# Changing an antibody Fv against a Treponema DUF4160 protein

The target was a DUF4160 domain-containing protein from an unclassified Treponema.

Target sequence: MPKYFRDKIADHYLYFTAKCIIEAMHVHASDKKLTEADSAKFFVKADGTAVLQKRGDLTDSQITTIQKFIKANYVDMYKTWKDFGGGEFYGK

The site consisted mostly of loops, with a few strand and helix residues. The binder was an antibody Fv, numbered here sequentially along each chain.

Starting design: VH: EVKLEESGGGLVQPGGSMKLSCAASGFKFWFHVYDWVRQSPEKGLEWVAEIENEQKDYATNYAESVKGRFTISRDDSRSVVYLQMNNLKPEDTGIYYCTGPQGVYWGQGTTLTVSS VL: DIVLTQSPASLAVSLGQRATISCRASESVRDSDGNKMNWFQQKAGQPPKFLIYAASKLISGVPARFSGSGSGTDFSLIIHPVEEDDTAVYFCQQTVQYPYTFGGGTKLEIK

Predicted structure:
């Protein structure tokens, strides 16, 4: 439900989930269900660098496209993430 | 400021019923998953029930000891979580806590005593 | 159900010393996202307070003298150096599968 952006990026929705909210900043990507299972997962560093943790069904090209989108939008994404009670940016 | 406040506890006879409420404020209630956890001297901390958000179709899960007798529900428009408890037993006695996002927020608890 | 066995049931530790609390699971609490082992602190008359998630990661605002370790079935909560404020009961919890379960608790007293 709480998609970050209404449109798909690289044929996947970007979204947050309730059961991961206390972790470091991350976003899920899925083309169907907006759950933790079977989704791709990217941790987001303070400089906007997206680190792939779970590939899901993403191709290398889709990963790169999503990473670029996150890099371009991470400040706004972080505000939304914090509004849901999320943790700090990923990494040191 | 995030706040969870339980109410509805009290003294009830075995076989009776009680409904607990948990009023939440200070956060996006509709986004989160909520649990009831109880505590007694005999059994310690015991997870009781969980209700998911709309993203998971409000799915519920229960401890085996309460399945069929307890019903967890939520009202997102009022920001309240409920626990309907039927056919109460002495072993249900304890302090009942409402918990928010992954156990980070706990209310102060409401006490249920099931005794003759 | 996954049974969590804590040891010891209670311990007394001098100020500034190290306290170690063990939690053993009857089956693995690890999934594809890591170890689903949590630690809570409960002081008298208060609800539990979340300390550590994912076996070793501190909840925001928890002092660095708390740490967690372990994997699979064997986990430890370590408090070093121990302070007066650490007098409490400590609980482990697994959330890898329903029903979520807690350990029986470990009472820590400061001499």
């Amino acid at each position: 439900m709480p998609k970050y952006f209404r449109d798909k990026i690289a044929d996947h929705y970007l979204y947050f989930t309730a059961k991961c909210i206390i972790e470091a900043m991350h976003v899920h990507a899925s083309d169907k269900k907006l759950t933790e299972a079977d989704s791709a997962k990217f941790f987001v560093k303070a400089d906007g660098t997206a680190v792939l943790q779970k590939r899901g069904d993403l191709t290398d090209s889709q990963i790169t496209t999503i990473q670029k989108f996150i890099k371009a939008n991470y400040v706004d994404m972080y505000k939304t993430w914090k509004d849901f009670g999320g943790g700090e940016f990923y990494g040191k | 400021e995030v706040k969870l406040e339980e109410s509805g506890g009290g003294l009830v006879q075995p076989g009776g019923s009680m409904k607990l409420s948990c009023a939440a404020s200070g956060f996006k209630f509709w986004f989160h998953v909520y649990d009831w956890v109880r505590q007694s001297p005999e059994k310690g901390l015991e997870w009781v029930a969980e209700i998911e958000n709309e993203q998971k179709d409000y799915a519920t899960n229960y401890a085996e000891s309460v399945k069929g007798r307890f019903t967890i529900s939520r009202d997102d428009s009022r920001s309240v979580v409920y626990l309907q408890m039927n056919n109460l037993k002495p072993e249900d006695t304890g302090i009942y806590y409402c918990t928010g996002p992954q156990g980070v927020y706990w209310g102060q608890g409401t006490t249920l005593t099931v005794s003759s | 159900d996954i049974v969590l066995t804590q040891s010891p049931a209670s311990l007394a530790v001098s100020l500034g010393q190290r306290a170690t609390i063990s939690c053993r699971a009857s089956e693995s609490v690890r999934d594809s996202d890591g170890n689903k082992m949590n630690w809570f602190q409960q002081k008298a008359g208060q609800p539990p307070k979340f300390l550590i998630y994912a076996a070793s990661k501190l909840i925001s605002g928890v002092p660095a003298r708390f740490s967690g370790s372990g994997s699979g079935t064997d986990f430890s909560l370590i408090i070093h150096p121990v302070e007066e404020d650490d007098t409490a009961v400590y609980f482990c919890q697994q959330t890898v599968q329903y029903p979520y379960t807690f350990g029986g608790g470990t009472k820590l007293e400061i001499k």

At the start, heavy-chain F31 lay against target P2, F16, T17, A18, I21 and F84. Target K19 formed salt bridges with heavy-chain E50 and E52, and target E36 with heavy-chain K56. The light chain reached target K19, I22, E23 and K54.

All structures and effects on binding here were computed predictions, plausible perhaps, but never measured.

## Heavy-chain V to Y at position 33

With V to Y at heavy-chain position 33, the predicted grip on the target tightened. Valine in this CDR-H1 position had touched only target K19, whereas tyrosine also reached A18, so the larger side chain probably covered more of the loop. Heavy-chain Q102 traded its contact with target K19 for a hydrogen bond to the G85 backbone. This variant became the current lead.

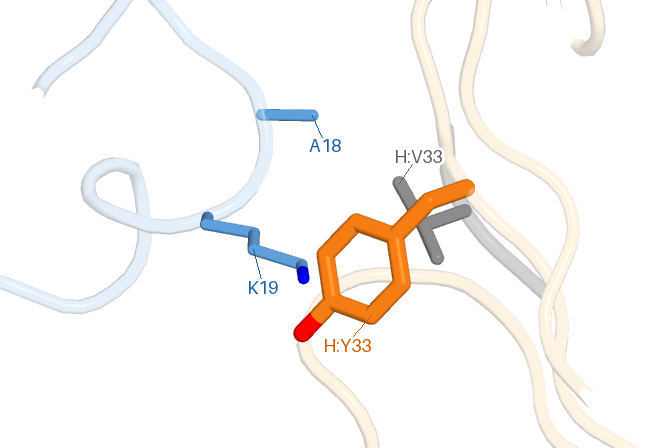
Heavy-chain V to Y at position 33, with the old side chain gray, the new one orange, and target A18 and K19 blue. Each close-up shows one of several predicted models, with close polar atoms joined by dashes; only those that persist from model to model count as bonds in the text.

## Heavy-chain F to L at position 31, light-chain Y to E at position 100

Computed affinity after F to L at heavy-chain position 31 and Y to E at light-chain position 100 turned out far lower. The phenylalanine had sat in a largely hydrophobic patch, and the tyrosine had hydrogen-bonded to target K19. The variant could not be placed reliably on the target, so its contacts offered no explanation, and neither change could be blamed alone.

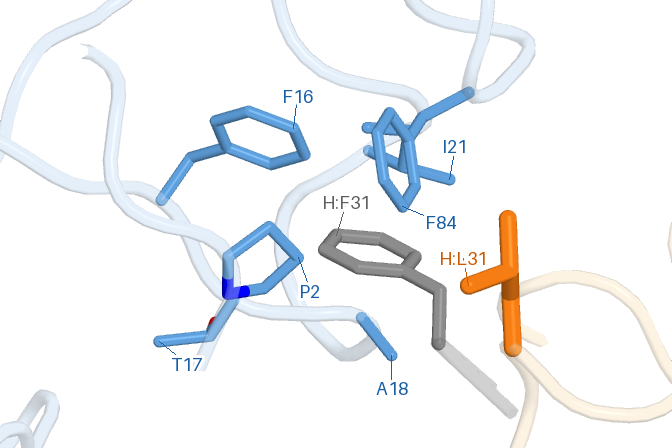
Heavy-chain F to L at position 31, with target P2, F16, T17, A18, I21 and F84.

## Heavy-chain E to T at position 50, light-chain Y to L at position 98

Carrying E to T at heavy-chain position 50 and Y to L at light-chain position 98, the binder was expected to underperform the current lead. Both old residues had engaged target K19, by a salt bridge and a hydrogen bond respectively. Neither replacement kept a stable contact, which presumably left the lysine's charge less well satisfied.

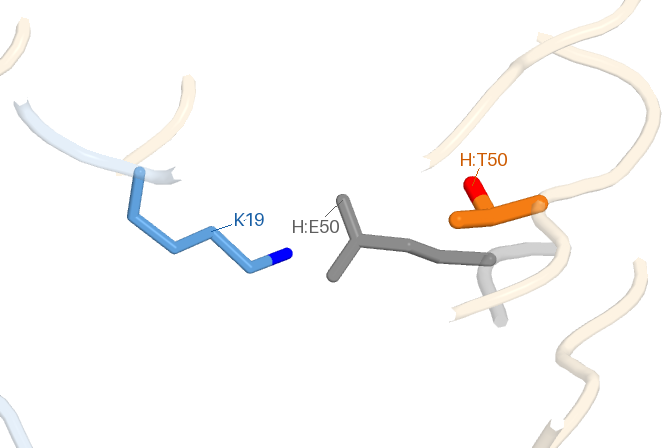
Heavy-chain E to T at position 50, with target K19.

## Heavy-chain K to D at position 56

Introducing K to D at heavy-chain position 56 brought a decline in predicted binding. This CDR-H2 lysine had rested on target T35 and paired with E36, despite lying near the positive K19. Aspartate kept neither contact, and its charge probably suited E36 poorly. Target K19 also lost its bonds to heavy-chain E50 and light-chain Y98.

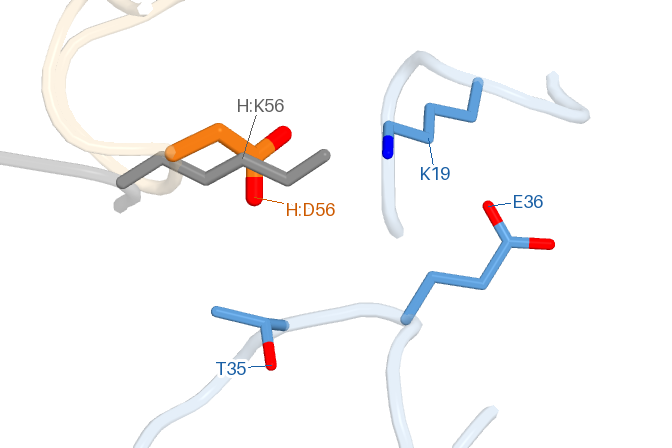
Heavy-chain K to D at position 56, with target K19, T35 and E36.

## Heavy-chain K to S at position 56

What K to S at heavy-chain position 56 did was reduce modelled binding. Serine also lost target T35 and E36, and the salt bridge from heavy-chain E52 to target K19 disappeared. Since serine is neutral, losing the lysine's contacts appeared costly even without an added negative charge.

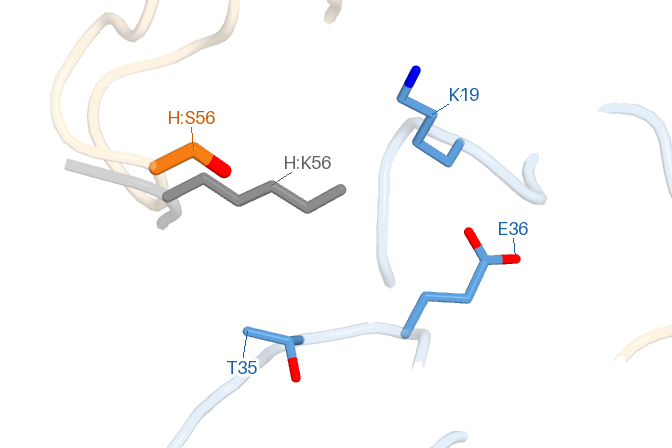
Heavy-chain K to S at position 56, with target K19, T35 and E36.

## Heavy-chain P to K at position 101, light-chain S to D at position 32

Checked in silico, P to K at heavy-chain position 101 with S to D at light-chain position 32 looked like an upgrade. The CDR-H3 proline had made no lasting contact, but lysine lay against target I21, I22 and G85 and hydrogen-bonded to the G85 backbone. In CDR-L1, serine had only grazed target Q53 and K54, while aspartate formed a salt bridge with K54. Either change could have supplied the gain, and both entered the current lead.

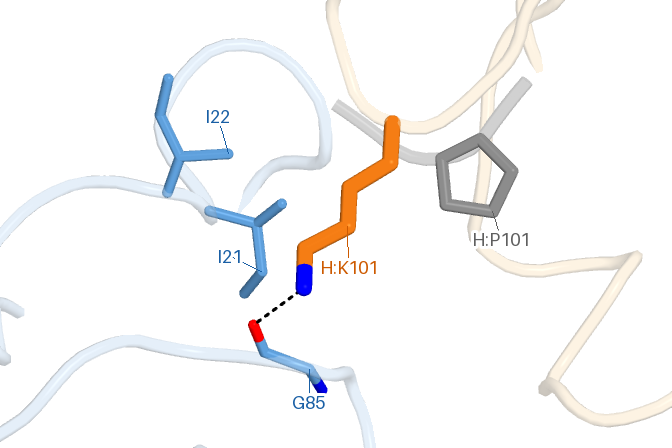
Heavy-chain P to K at position 101, with target I21, I22 and G85.

## Heavy-chain W to Y at position 30 and Y to D at position 33

The predicted grip tightened with W to Y at heavy-chain position 30 and Y to D at position 33. Position 30 kept an aromatic ring on target F84. Position 33 exchanged packing on target A18 and K19 for a salt bridge, placing a third carboxylate around K19, although light-chain Y98 lost its hydrogen bond there. The new charge pair was a plausible cause, but it was not tested alone. Both changes were carried forward.

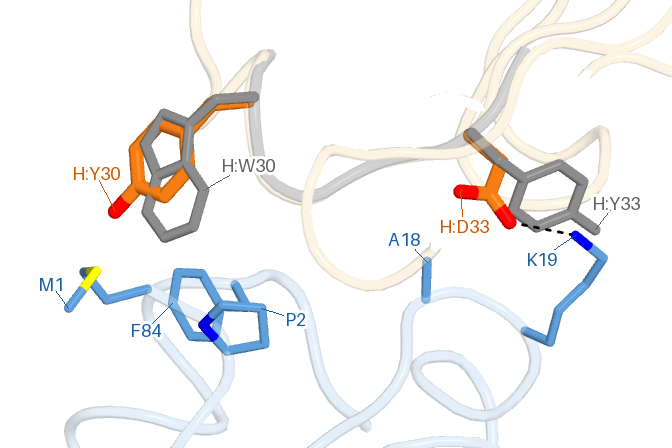
Heavy-chain W to Y at position 30 and Y to D at position 33, with target M1, P2, A18, K19 and F84.

## Heavy-chain F to I at position 31 and K to S at position 56

Following F to I at heavy-chain position 31 and K to S at position 56, computed affinity came out far lower. Isoleucine touched target P2 and F84 but missed F16, T17, A18 and I21. Serine gave up target T35 and E36 and merely brushed M1. Weakening two parts of the interface at once probably explained the size of the drop.

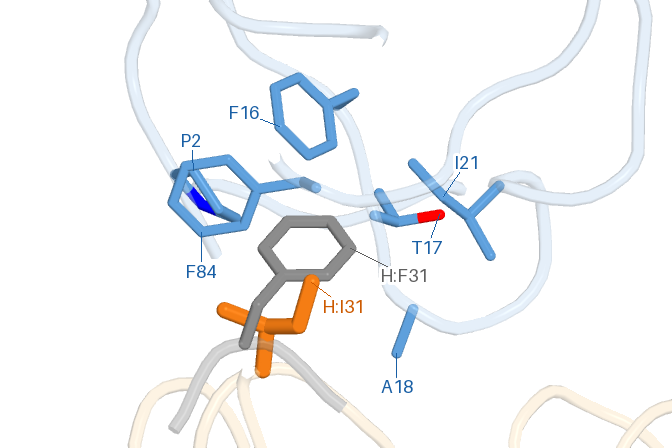
Heavy-chain F to I at position 31, with target P2, F16, T17, A18, I21 and F84.

## Heavy-chain F to Y at position 31 and E to G at position 52

With F to Y at heavy-chain position 31 and E to G at position 52, the binder was predicted to fall far behind the current lead. Tyrosine kept the ring's contacts and added hydrogen bonds to the backbone of target T17 and A18. Glycine, however, lost the salt bridge to target K19, and heavy-chain H32 and Q55 lost their bonds to the target backbone. The missing charge, a more flexible loop or crowding by the hydroxyl could each have contributed.

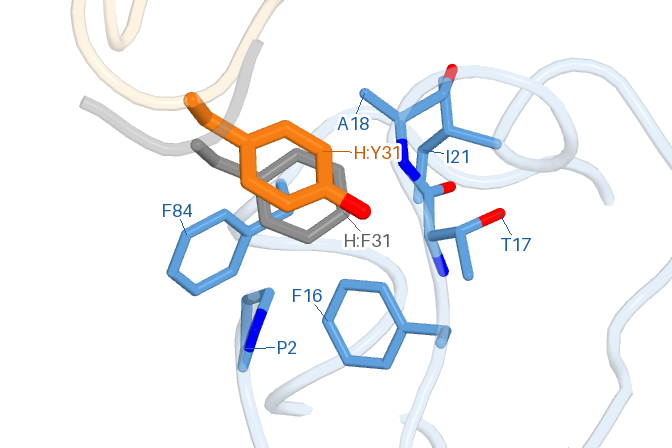
Heavy-chain F to Y at position 31, with target P2, F16, T17, A18, I21 and F84.

## Heavy-chain D to E at position 33 and K to Y at position 101

Introducing D to E at heavy-chain position 33 and K to Y at position 101 gave a decline in modelled binding. Glutamate still paired with target K19 and also touched A18, but its extra length brought it near the negative E36. Tyrosine reproduced the lysine's contacts with target I21, I22 and G85. Repulsion was one possible cause, though the two changes were not separated.

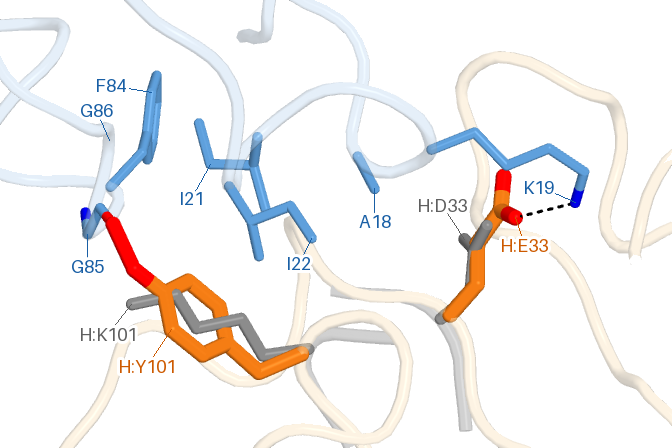
Heavy-chain D to E at position 33 and K to Y at position 101, with target residues including A18, K19, I21, I22 and G85.

## Light-chain I to V at position 59

In essence, I to V at light-chain position 59 left predicted binding as it was. The CDR-L2 isoleucine had only skimmed target I22, so the shorter valine, which made no consistent contact, probably had little to lose. The current lead kept isoleucine.

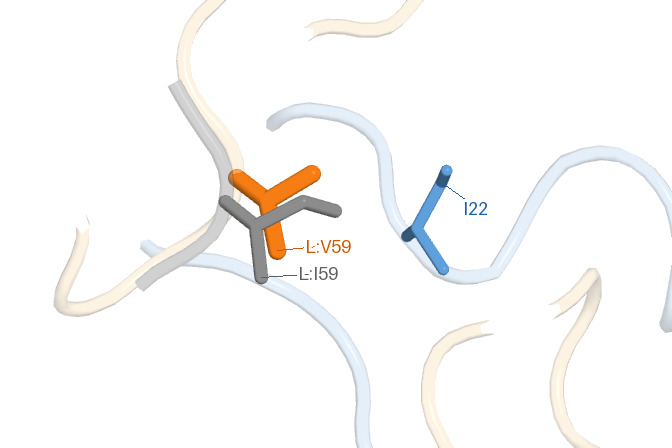
Light-chain I to V at position 59, with target I22.

## Heavy-chain Y to W at position 30, light-chain I to L at position 59

By computation, Y to W at heavy-chain position 30 with I to L at light-chain position 59 looked like a wash. Tryptophan stayed on target F84 and added M1, while leucine lost the faint contact with I22. Neither was kept. The result hinted that the earlier paired gain at heavy-chain positions 30 and 33 owed more to the aspartate.

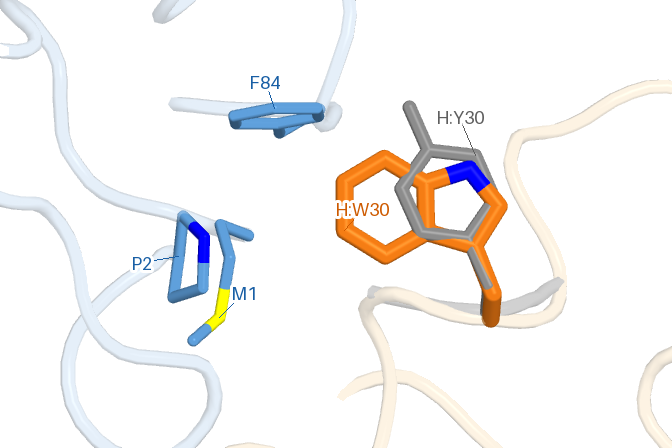
Heavy-chain Y to W at position 30, with target M1, P2 and F84.

## Light-chain Y to L at position 53

With Y to L at light-chain position 53, the modelled grip neither tightened nor loosened. Leucine at this framework position lay against target I22 and E23 as tyrosine had, suggesting that hydrophobic bulk sufficed without the ring or hydroxyl. The current lead was unchanged.

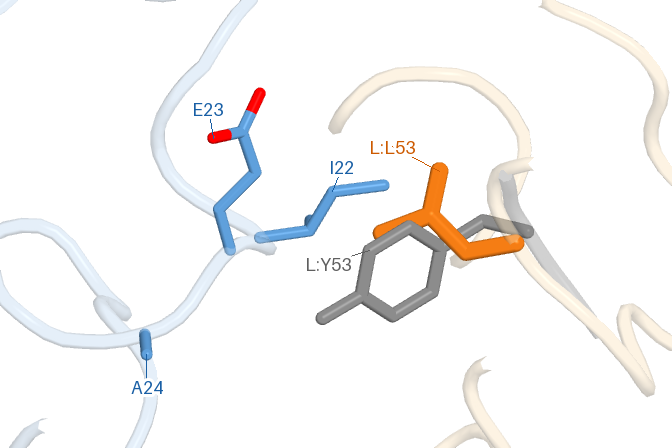
Light-chain Y to L at position 53, with target I22, E23 and A24.

## Heavy-chain F to I at position 31

Predicted affinity after F to I at heavy-chain position 31, this time alone, turned out lower. Isoleucine retained only target F84, losing F16, T17, A18 and I21, and heavy-chain H32 lost its hydrogen bond to the target F84 backbone. Hydrophobicity was apparently not enough, since a short, branched side chain could not span the patch as the flat ring had.

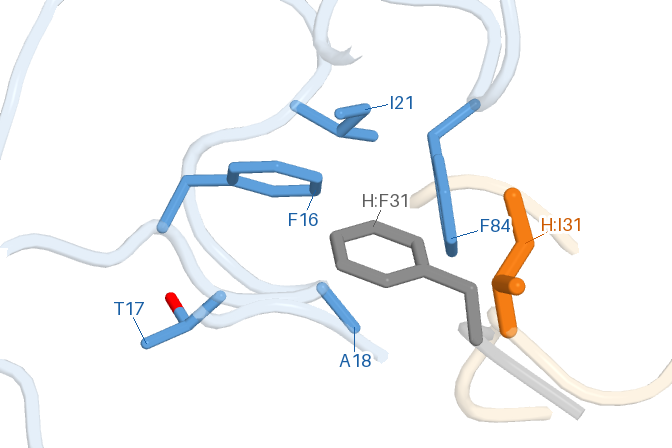
Heavy-chain F to I at position 31, with target F16, T17, A18, I21 and F84.

## Heavy-chain E to K at position 52 and K to M at position 56

With E to K at heavy-chain position 52 and K to M at position 56 included, the binder was expected to trail the current lead. Target K19 lost all three salt bridges, to heavy-chain positions 33, 50 and 52, perhaps because the new positive charge disturbed the acidic cluster. Methionine preserved the contact with target T35 but could not pair with E36.

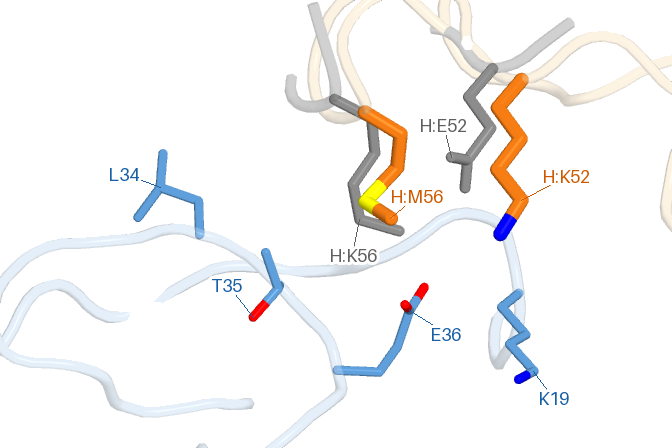
Heavy-chain E to K at position 52 and K to M at position 56, with target K19, L34, T35 and E36.

## Heavy-chain Y to F at position 30

Introducing Y to F at heavy-chain position 30 produced no real shift in predicted binding. Both rings rested on target F84, so the hydroxyl seemed dispensable. Tyrosine stayed in the current lead.

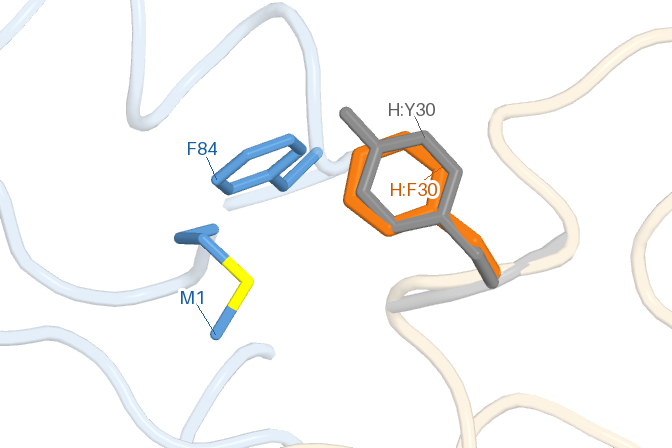
Heavy-chain Y to F at position 30, with target M1 and F84.

## Heavy-chain K to V at position 56

The effect of K to V at heavy-chain position 56 was to reduce computed binding. Valine still touched target T35 and removed the like charge near K19, but the salt bridge to E36 was gone, as was the one between heavy-chain E52 and target K19. Packing alone apparently could not replace the lysine's charge pairing.

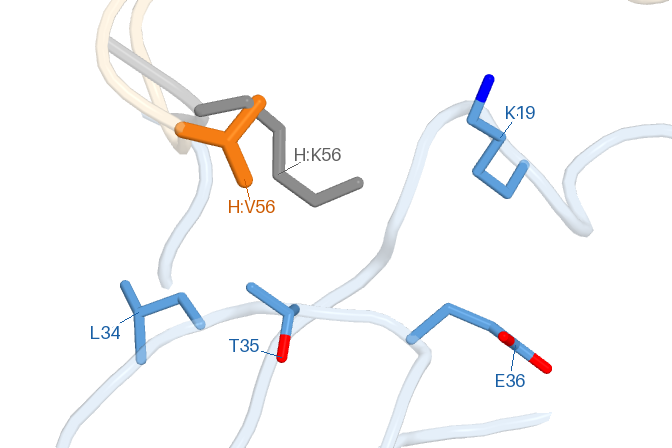
Heavy-chain K to V at position 56, with target K19, L34, T35 and E36.

## The resulting design

The best design carried W to Y at position 30, V to D at position 33 and P to K at position 101 in the heavy chain, plus S to D at light-chain position 32. It was predicted to bind far better than the start, and its interface was modelled with confidence.

Final design: VH: EVKLEESGGGLVQPGGSMKLSCAASGFKFYFHDYDWVRQSPEKGLEWVAEIENEQKDYATNYAESVKGRFTISRDDSRSVVYLQMNNLKPEDTGIYYCTGKQGVYWGQGTTLTVSS VL: DIVLTQSPASLAVSLGQRATISCRASESVRDDDGNKMNWFQQKAGQPPKFLIYAASKLISGVPARFSGSGSGTDFSLIIHPVEEDDTAVYFCQQTVQYPYTFGGGTKLEIK

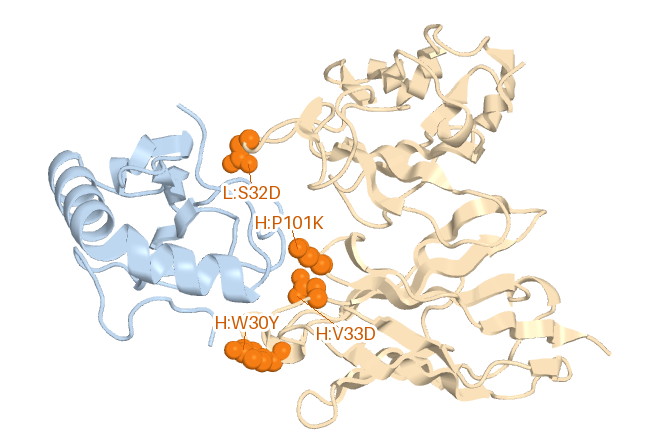
The whole final complex, with the target pale blue, the binder pale orange, and side chains that differ from the start as orange spheres.

## What the predictions favored

The predictions favored an acidic cluster around target K19, made of heavy-chain D33, E50 and E52, and phenylalanine at heavy-chain position 31 against target F16, T17, A18, I21 and F84. They also favored lysine at heavy-chain position 56, opposite target E36. Heavy-chain K101, against target I21, I22 and G85, and light-chain D32, beside target K54, were favored as a pair.

Other positions were more forgiving. Heavy-chain position 30 accepted all three aromatic residues tried, light-chain position 53 accepted leucine, and light-chain position 59 accepted valine or leucine.

The clearest changes to avoid were replacing heavy-chain K56 and putting an aliphatic residue at heavy-chain position 31. Variants that removed, reversed or lengthened an acid around target K19 were also predicted to bind worse, though each carried a second change.